The target is a non-specific serine/threonine protein kinase from Anaerolineae, possibly a single domain of it.

Target sequence: MKVVRDIAAALDYAHAHGIVHRDVKPANIMLRHEERLAQLTGNAEYTAVLTDFGVARMLEGAQLTGTGATIGTPDYMSPEQARGQVAQAASDIYALGIVLFEMLAGELPFTADTPVALLLQHMQATPPPLTIKAPNLPPDLELVLMQSLAKDPENRYTTAGQFAAALQRAARISNGQ

Starting minibinder: MSKEERDLELLFEIFMDSNKEKINIDDPEEVKKAFSNYYVSIGEEEISEEDFEKQYKKYISRR

Every structure and outcome here comes from a computer model, and none has been confirmed by experiment.

The first candidate is Leu8→Met, at a position in the binder's first helix that only grazes target Val116. By the model, it is about as likely to bind as the starting design, which remains the incumbent, the best design so far. Methionine grazes the same valine, so this peripheral site seems to tolerate either hydrophobic side chain.

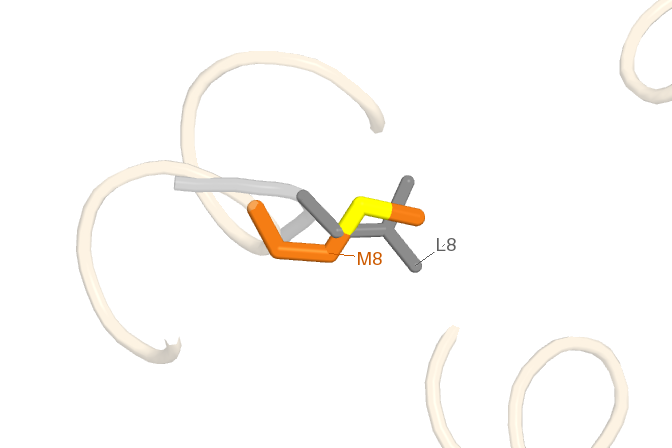
Leu8→Met, with no target residue near enough to draw; close-ups show old side chains in gray, new ones in orange and target residues in blue. Throughout, dashed lines are the polar contacts of just the one model drawn; the text counts only contacts that most of the models share.

Gly43→Asn alters the loop after the binder's second helix, where glycine brushes target Pro115. The model finds this candidate less likely to bind and cannot place it confidently. Glycine may allow a backbone turn or a close approach that a side chain hinders, though that remains a guess.

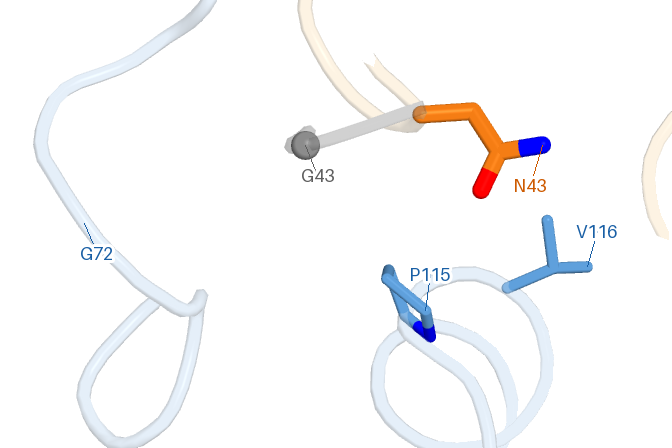
Gly43→Asn near target Gly72, Pro115 and Val116.

Leu11→Asn replaces a first-helix leucine that rests against target Val116. Binding becomes much less likely in the model, which finds no reliable pose. A plausible reason is that asparagine's polar amide gives up water without gaining a partner on this hydrophobic surface.

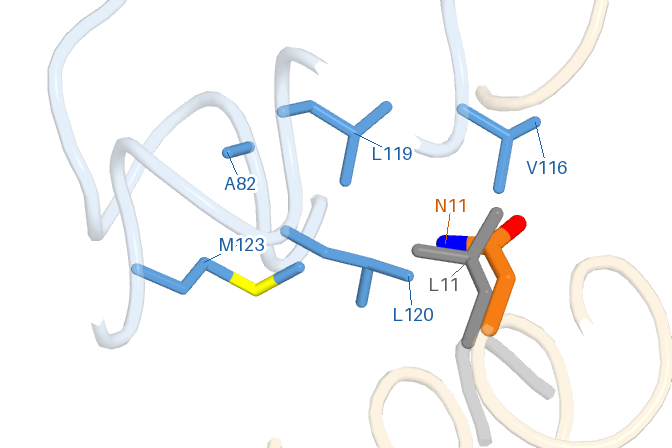
Leu11→Asn with target Ala82, Val116, Leu119, Leu120 and Met123.

Leu10→Glu + Lys22→Arg changes two first-helix residues: the leucine lies against target Leu120, and the lysine just reaches target Val86. The pair is more likely to bind, by the model, and becomes the incumbent. Glu10 keeps the Leu120 contact and adds a hydrogen bond to target Gln124, while Arg22 bonds to the backbone of target Gly84. Either new bond could help, and their effects cannot be separated.

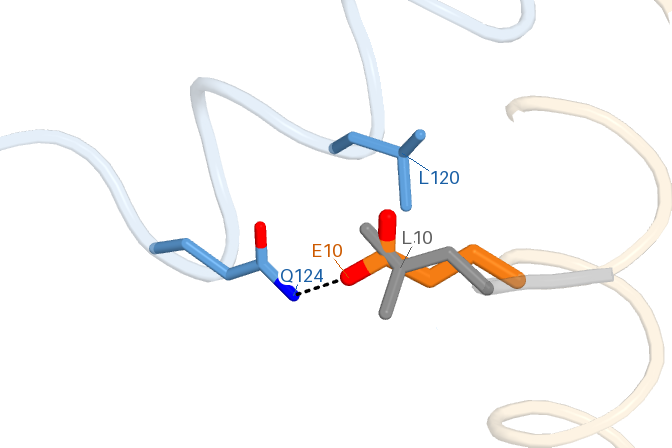
Leu10→Glu beside target Leu120 and Gln124.

Next is Phe15→Trp, where the first helix presses a phenyl ring against target Gly84. The model rates it more likely to bind, so tryptophan is carried forward. The larger ring only skims target Arg83 and Gly84, leaving the gain unexplained by its contacts.

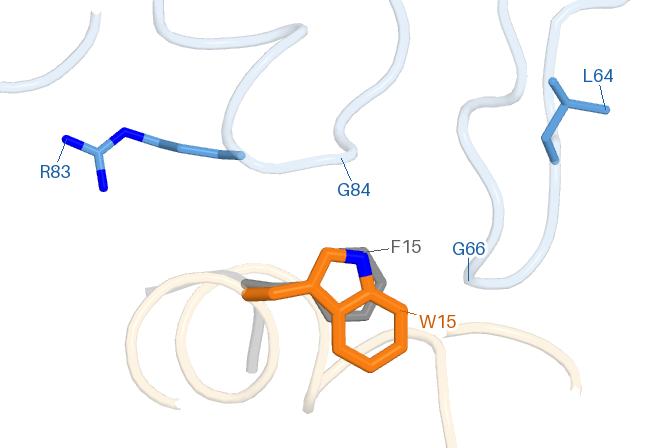
Phe15→Trp with target Leu64, Gly66, Arg83 and Gly84.

Tyr38→Phe removes a hydroxyl from the second helix. The tyrosine hydrogen-bonds to the backbone of target Ala82 and sits against Ala82, Gly84 and Leu119. This candidate is predicted more likely to bind and takes over as incumbent. Phenylalanine keeps all three packing partners, and binder Ile42 gains contacts with target Met77, Pro115 and Val116. Giving up the hydrogen bond may let the helix settle more snugly.

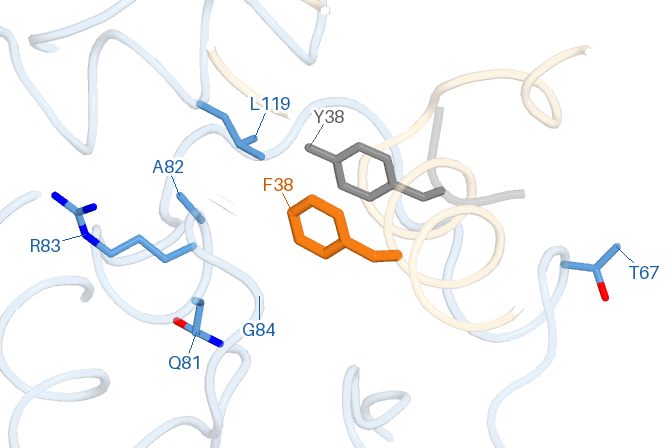
Tyr38→Phe among target Gln81, Ala82, Arg83, Gly84 and Leu119.

Glu44→Trp substitutes a binder loop residue that lies across target Pro115 and Val116. The result is much less likely to bind, by the model. Tryptophan meets target Thr114 and Pro115 instead, while binder Ile42 loses both Pro115 and Val116. The new ring appears to disturb its neighbor's fit.

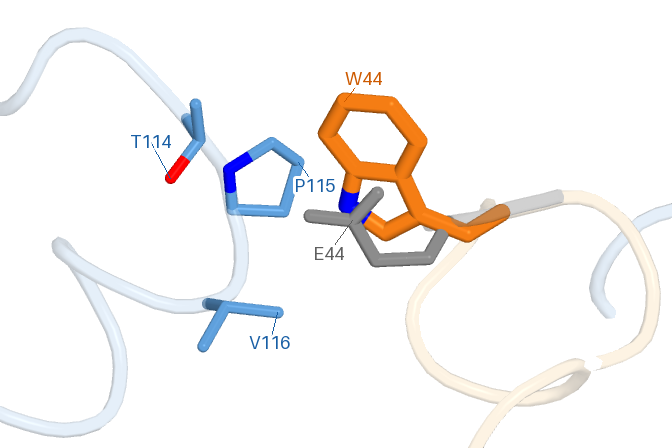
Glu44→Trp beside target Thr114, Pro115 and Val116.

In Glu10→Ala + Tyr39→Ile, the outgoing glutamate touches target Leu120 and bonds to Gln124, and the second-helix tyrosine leans on target Val116. The model makes binding less likely. Alanine still reaches Leu120 but cannot form the hydrogen bond, and isoleucine hardly touches Val116. Either loss might outweigh the contact that binder Leu11 gains with target Leu119.

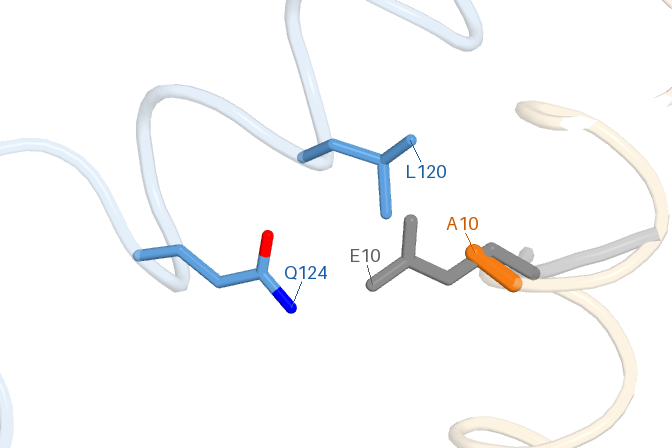
Glu10→Ala with target Leu120 and Gln124.

Asn19→Ser shortens a first-helix side chain that hydrogen-bonds to the backbone of target Arg83. This candidate is less likely to bind in the model. Serine makes no lasting target contact, probably because it is too short. Binder Ser18 trades packing against target Gln85 for a hydrogen bond to it, which apparently does not compensate.

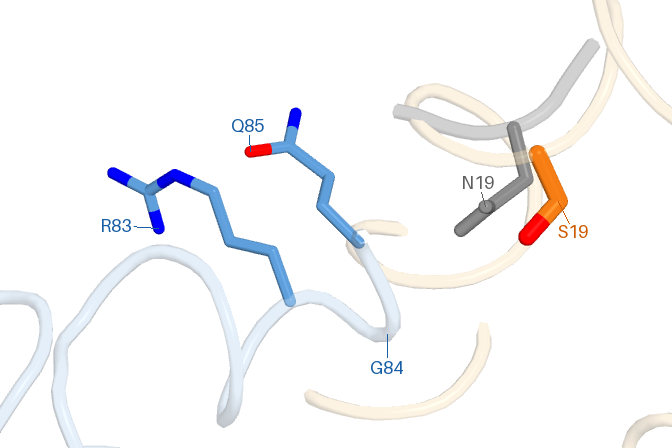
Asn19→Ser near target Arg83, Gly84 and Gln85.

Ser41→Arg lengthens a second-helix residue that brushes target Thr70. The predicted likelihood of binding is essentially unchanged, and the incumbent stays. Arginine reaches over to lie against target Glu60, but without a salt bridge, which may be why the opposite charges bring no benefit.

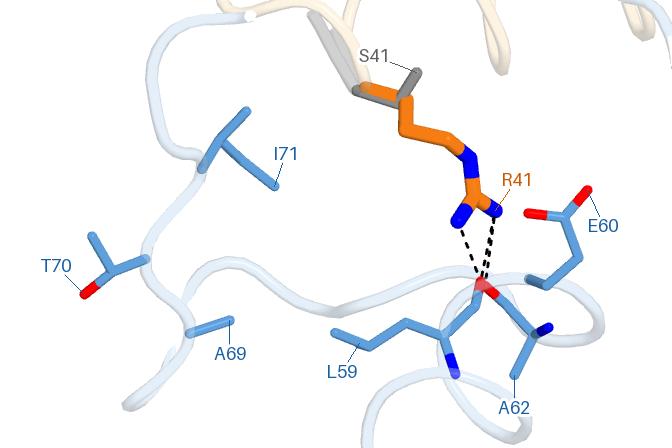
Ser41→Arg with target Leu59, Glu60, Thr70 and Ile71.

Phe38→Leu + Ser41→His replaces both the ring against target Ala82, Gly84 and Leu119 and the serine near Thr70. By the model, the pair is far less likely to bind. Leucine loses Gly84, while histidine touches target Met77 and forms a backbone-to-backbone hydrogen bond with Gly72. Binder Leu11 and Ile42 gain target Leu119 and Pro74, respectively, but Tyr39, Ile42 and Glu44 all let go of target Val116. That shared loss is a likely cost, though neither substitution can be singled out.

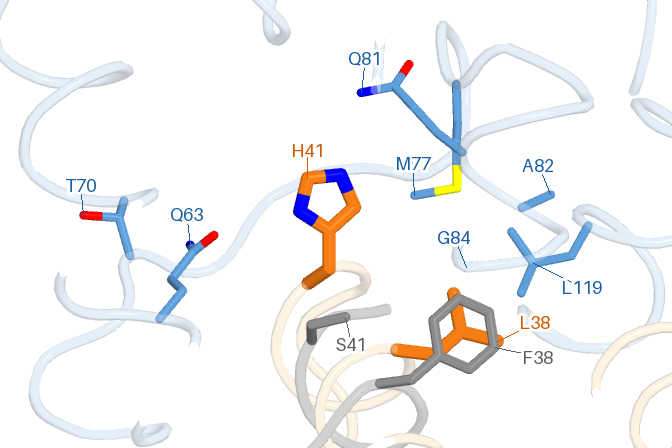
Phe38→Leu + Ser41→His with target Thr70, Met77, Ala82, Gly84 and Leu119.

Trp15→Tyr + Gly43→Tyr changes two light contacts, the tryptophan's with target Arg83 and Gly84 and the glycine's with target Gly72 and Pro115. Modelled binding becomes much less likely. Tyr15 settles on Gly84 and Tyr43 on Pro115, but the whole binder shifts. Its Asp7 leaves target Leu120 for Thr114 and Val116, its Phe38 trades Leu119 for Arg83, and its Glu10 loses the Gln124 bond. Crowding at position 43 would fit the asparagine result, although Tyr15 may contribute.

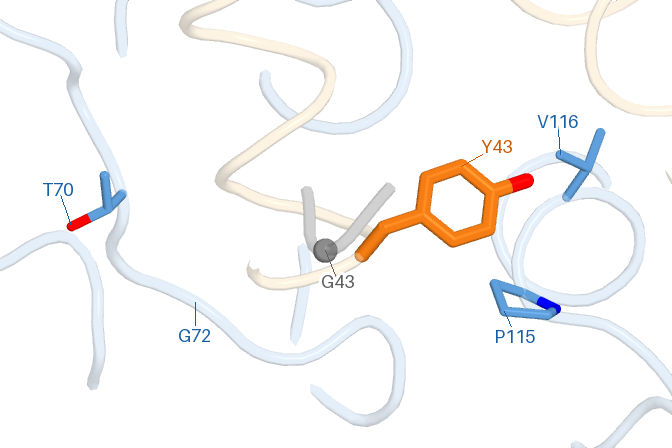
Gly43→Tyr with target Thr70, Gly72, Pro115 and Val116.

Ser41→Gln + Glu44→Ile swaps the serine beside target Thr70 and the glutamate on target Pro115 and Val116. The model judges this candidate less likely to bind. Glutamine merely grazes target Ile71, and the new isoleucine keeps only Pro115. Binder Ile42 loses Pro115 and Val116, as it does with Trp44, which suggests position 44 as a cause without proving it.

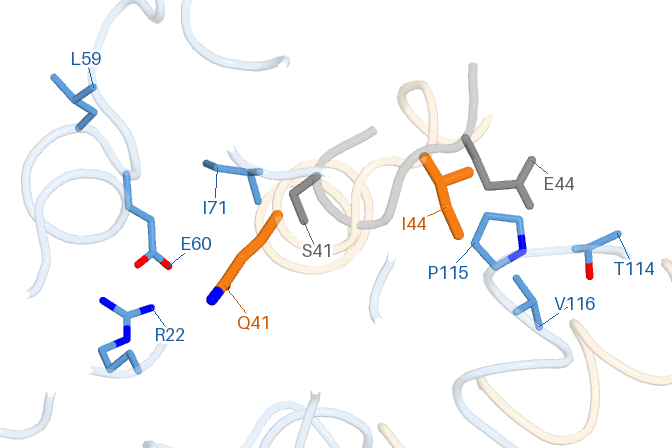
Ser41→Gln + Glu44→Ile with target Glu60, Ile71, Thr114, Pro115 and Val116.

Asp7→Trp replaces a small acidic residue that sits against target Leu120 early in the first helix. It is far less likely to bind, according to the model. Tryptophan keeps Leu120 and adds target Ala117, so the contacts do not explain the drop. The site may favor a short side chain.

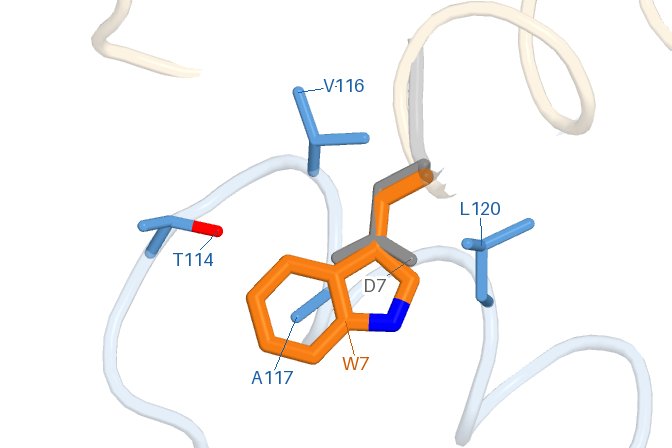
Asp7→Trp with target Thr114, Val116, Ala117 and Leu120.

Asp7→Glu + Tyr39→Arg lengthens the acid on target Leu120 and exchanges the ring on target Val116 for a positive charge. The model considers binding much less likely. Glu7 keeps Leu120, adds target Ala117 and hydrogen-bonds to Thr114, and binder Lys3 forms a salt bridge with target Asp113. However, Arg39 scarcely reaches Val116, and binder Ile42 loses it. The new polar links may be a poor trade for covering that valine.

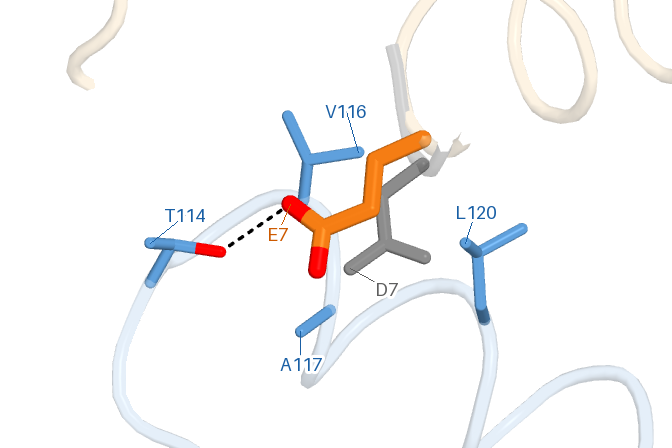
Asp7→Glu with target Thr114, Val116, Ala117 and Leu120.

Asp7→Glu + Asn19→Leu changes the aspartate on target Leu120 together with the asparagine bonded to the backbone of target Arg83. This candidate is much less likely to bind, by the model, and its pose is uncertain. Leucine's side chain cannot hydrogen-bond, a loss consistent with the Ser19 result, but Glu7 could also be responsible.

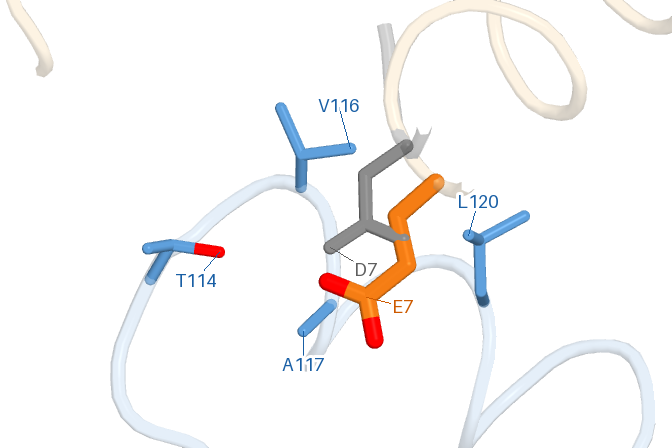
Asp7→Glu shown against target Thr114, Val116, Ala117 and Leu120.

Arg22→Ala + Glu44→Phe removes an arginine that now only brushes target Gly84, along with the glutamate on target Pro115 and Val116. In the model, binding is far less likely. Alanine has no stable contact, while phenylalanine keeps both partners. Binder Asp7 and Leu11 gain target Val116 and Leu119, respectively, but Phe38 loses Leu119, Tyr39 loses Val116 and Ile42 loses Pro115. The second helix seems to loosen, with either substitution a possible cause.

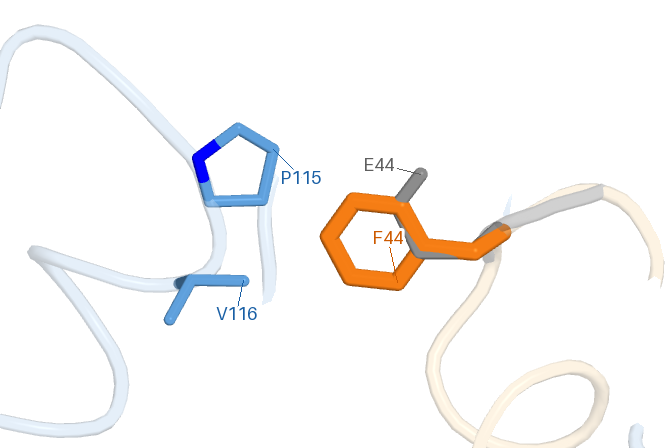
Glu44→Phe by target Pro115 and Val116, with the old binder laid onto the new pose.

Ile42→Pro replaces the second-helix residue nestled among target Met77, Pro115, Val116 and Leu119. The model finds it much less likely to bind and offers no dependable pose. Proline probably both removes hydrophobic reach and distorts the helix, since it lacks the backbone NH that helical hydrogen bonding uses.

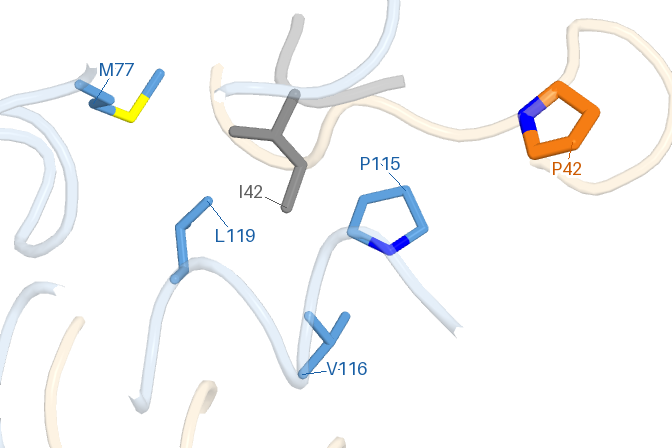
Ile42→Pro laid onto the incumbent's pose, with target Met77, Pro115, Val116 and Leu119.

Ser41→Leu makes the residue that brushes target Thr70 hydrophobic. This candidate is less likely to bind, by the model. Leucine rests against target Ile71, a seemingly suitable partner, so the contacts leave the decline unexplained. Size alone is an unlikely reason, because arginine is tolerated here.

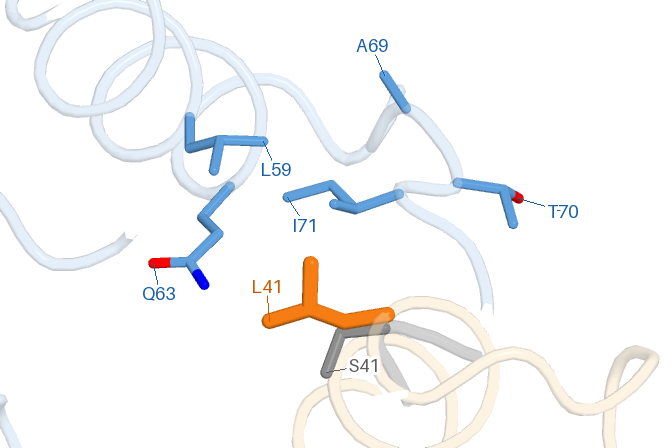
Ser41→Leu with target Leu59, Gln63, Ala69, Thr70 and Ile71.

The best design overall carries Leu10→Glu + Lys22→Arg + Phe15→Trp + Tyr38→Phe. By the model, it is much more likely to bind than the starting design, and its interface is confidently predicted.

Final minibinder: MSKEERDLEELFEIWMDSNKERINIDDPEEVKKAFSNFYVSIGEEEISEEDFEKQYKKYISRR

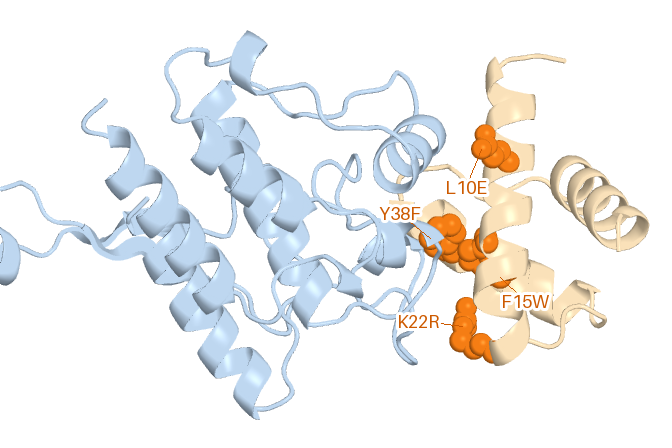
The final complex, with the target in pale blue, the binder in pale orange and the substituted side chains as orange spheres.

For this target, the predictions favor close hydrophobic cover of its Pro115, Val116, Leu119 and Leu120. Binder Leu11 and Ile42 supply aliphatic side chains, while Phe38 and Tyr39 supply rings, with phenylalanine preferred to tyrosine at 38. Binder Ile14, never varied, lies against target Arg83 and Met123. Around this core, the model favors polar residues that reach their partners: Asn19 to the backbone of target Arg83 and Glu10 to target Gln124, with the unvaried Ser18 bonding to Gln85. Trp15 is favored despite its light contacts, and Arg22 is supported only alongside Glu10.

The predictions also favor keeping the binder's short Asp7, its loop residues Gly43 and Glu44, and serine or arginine at 41. They argue against asparagine at 11, proline at 42, leucine at 41, larger side chains at 7 or 43, and hydrophobic replacements at 44. Above all, they disfavor adding contacts at the edge while the second helix loses its hold on target Pro115 and Val116.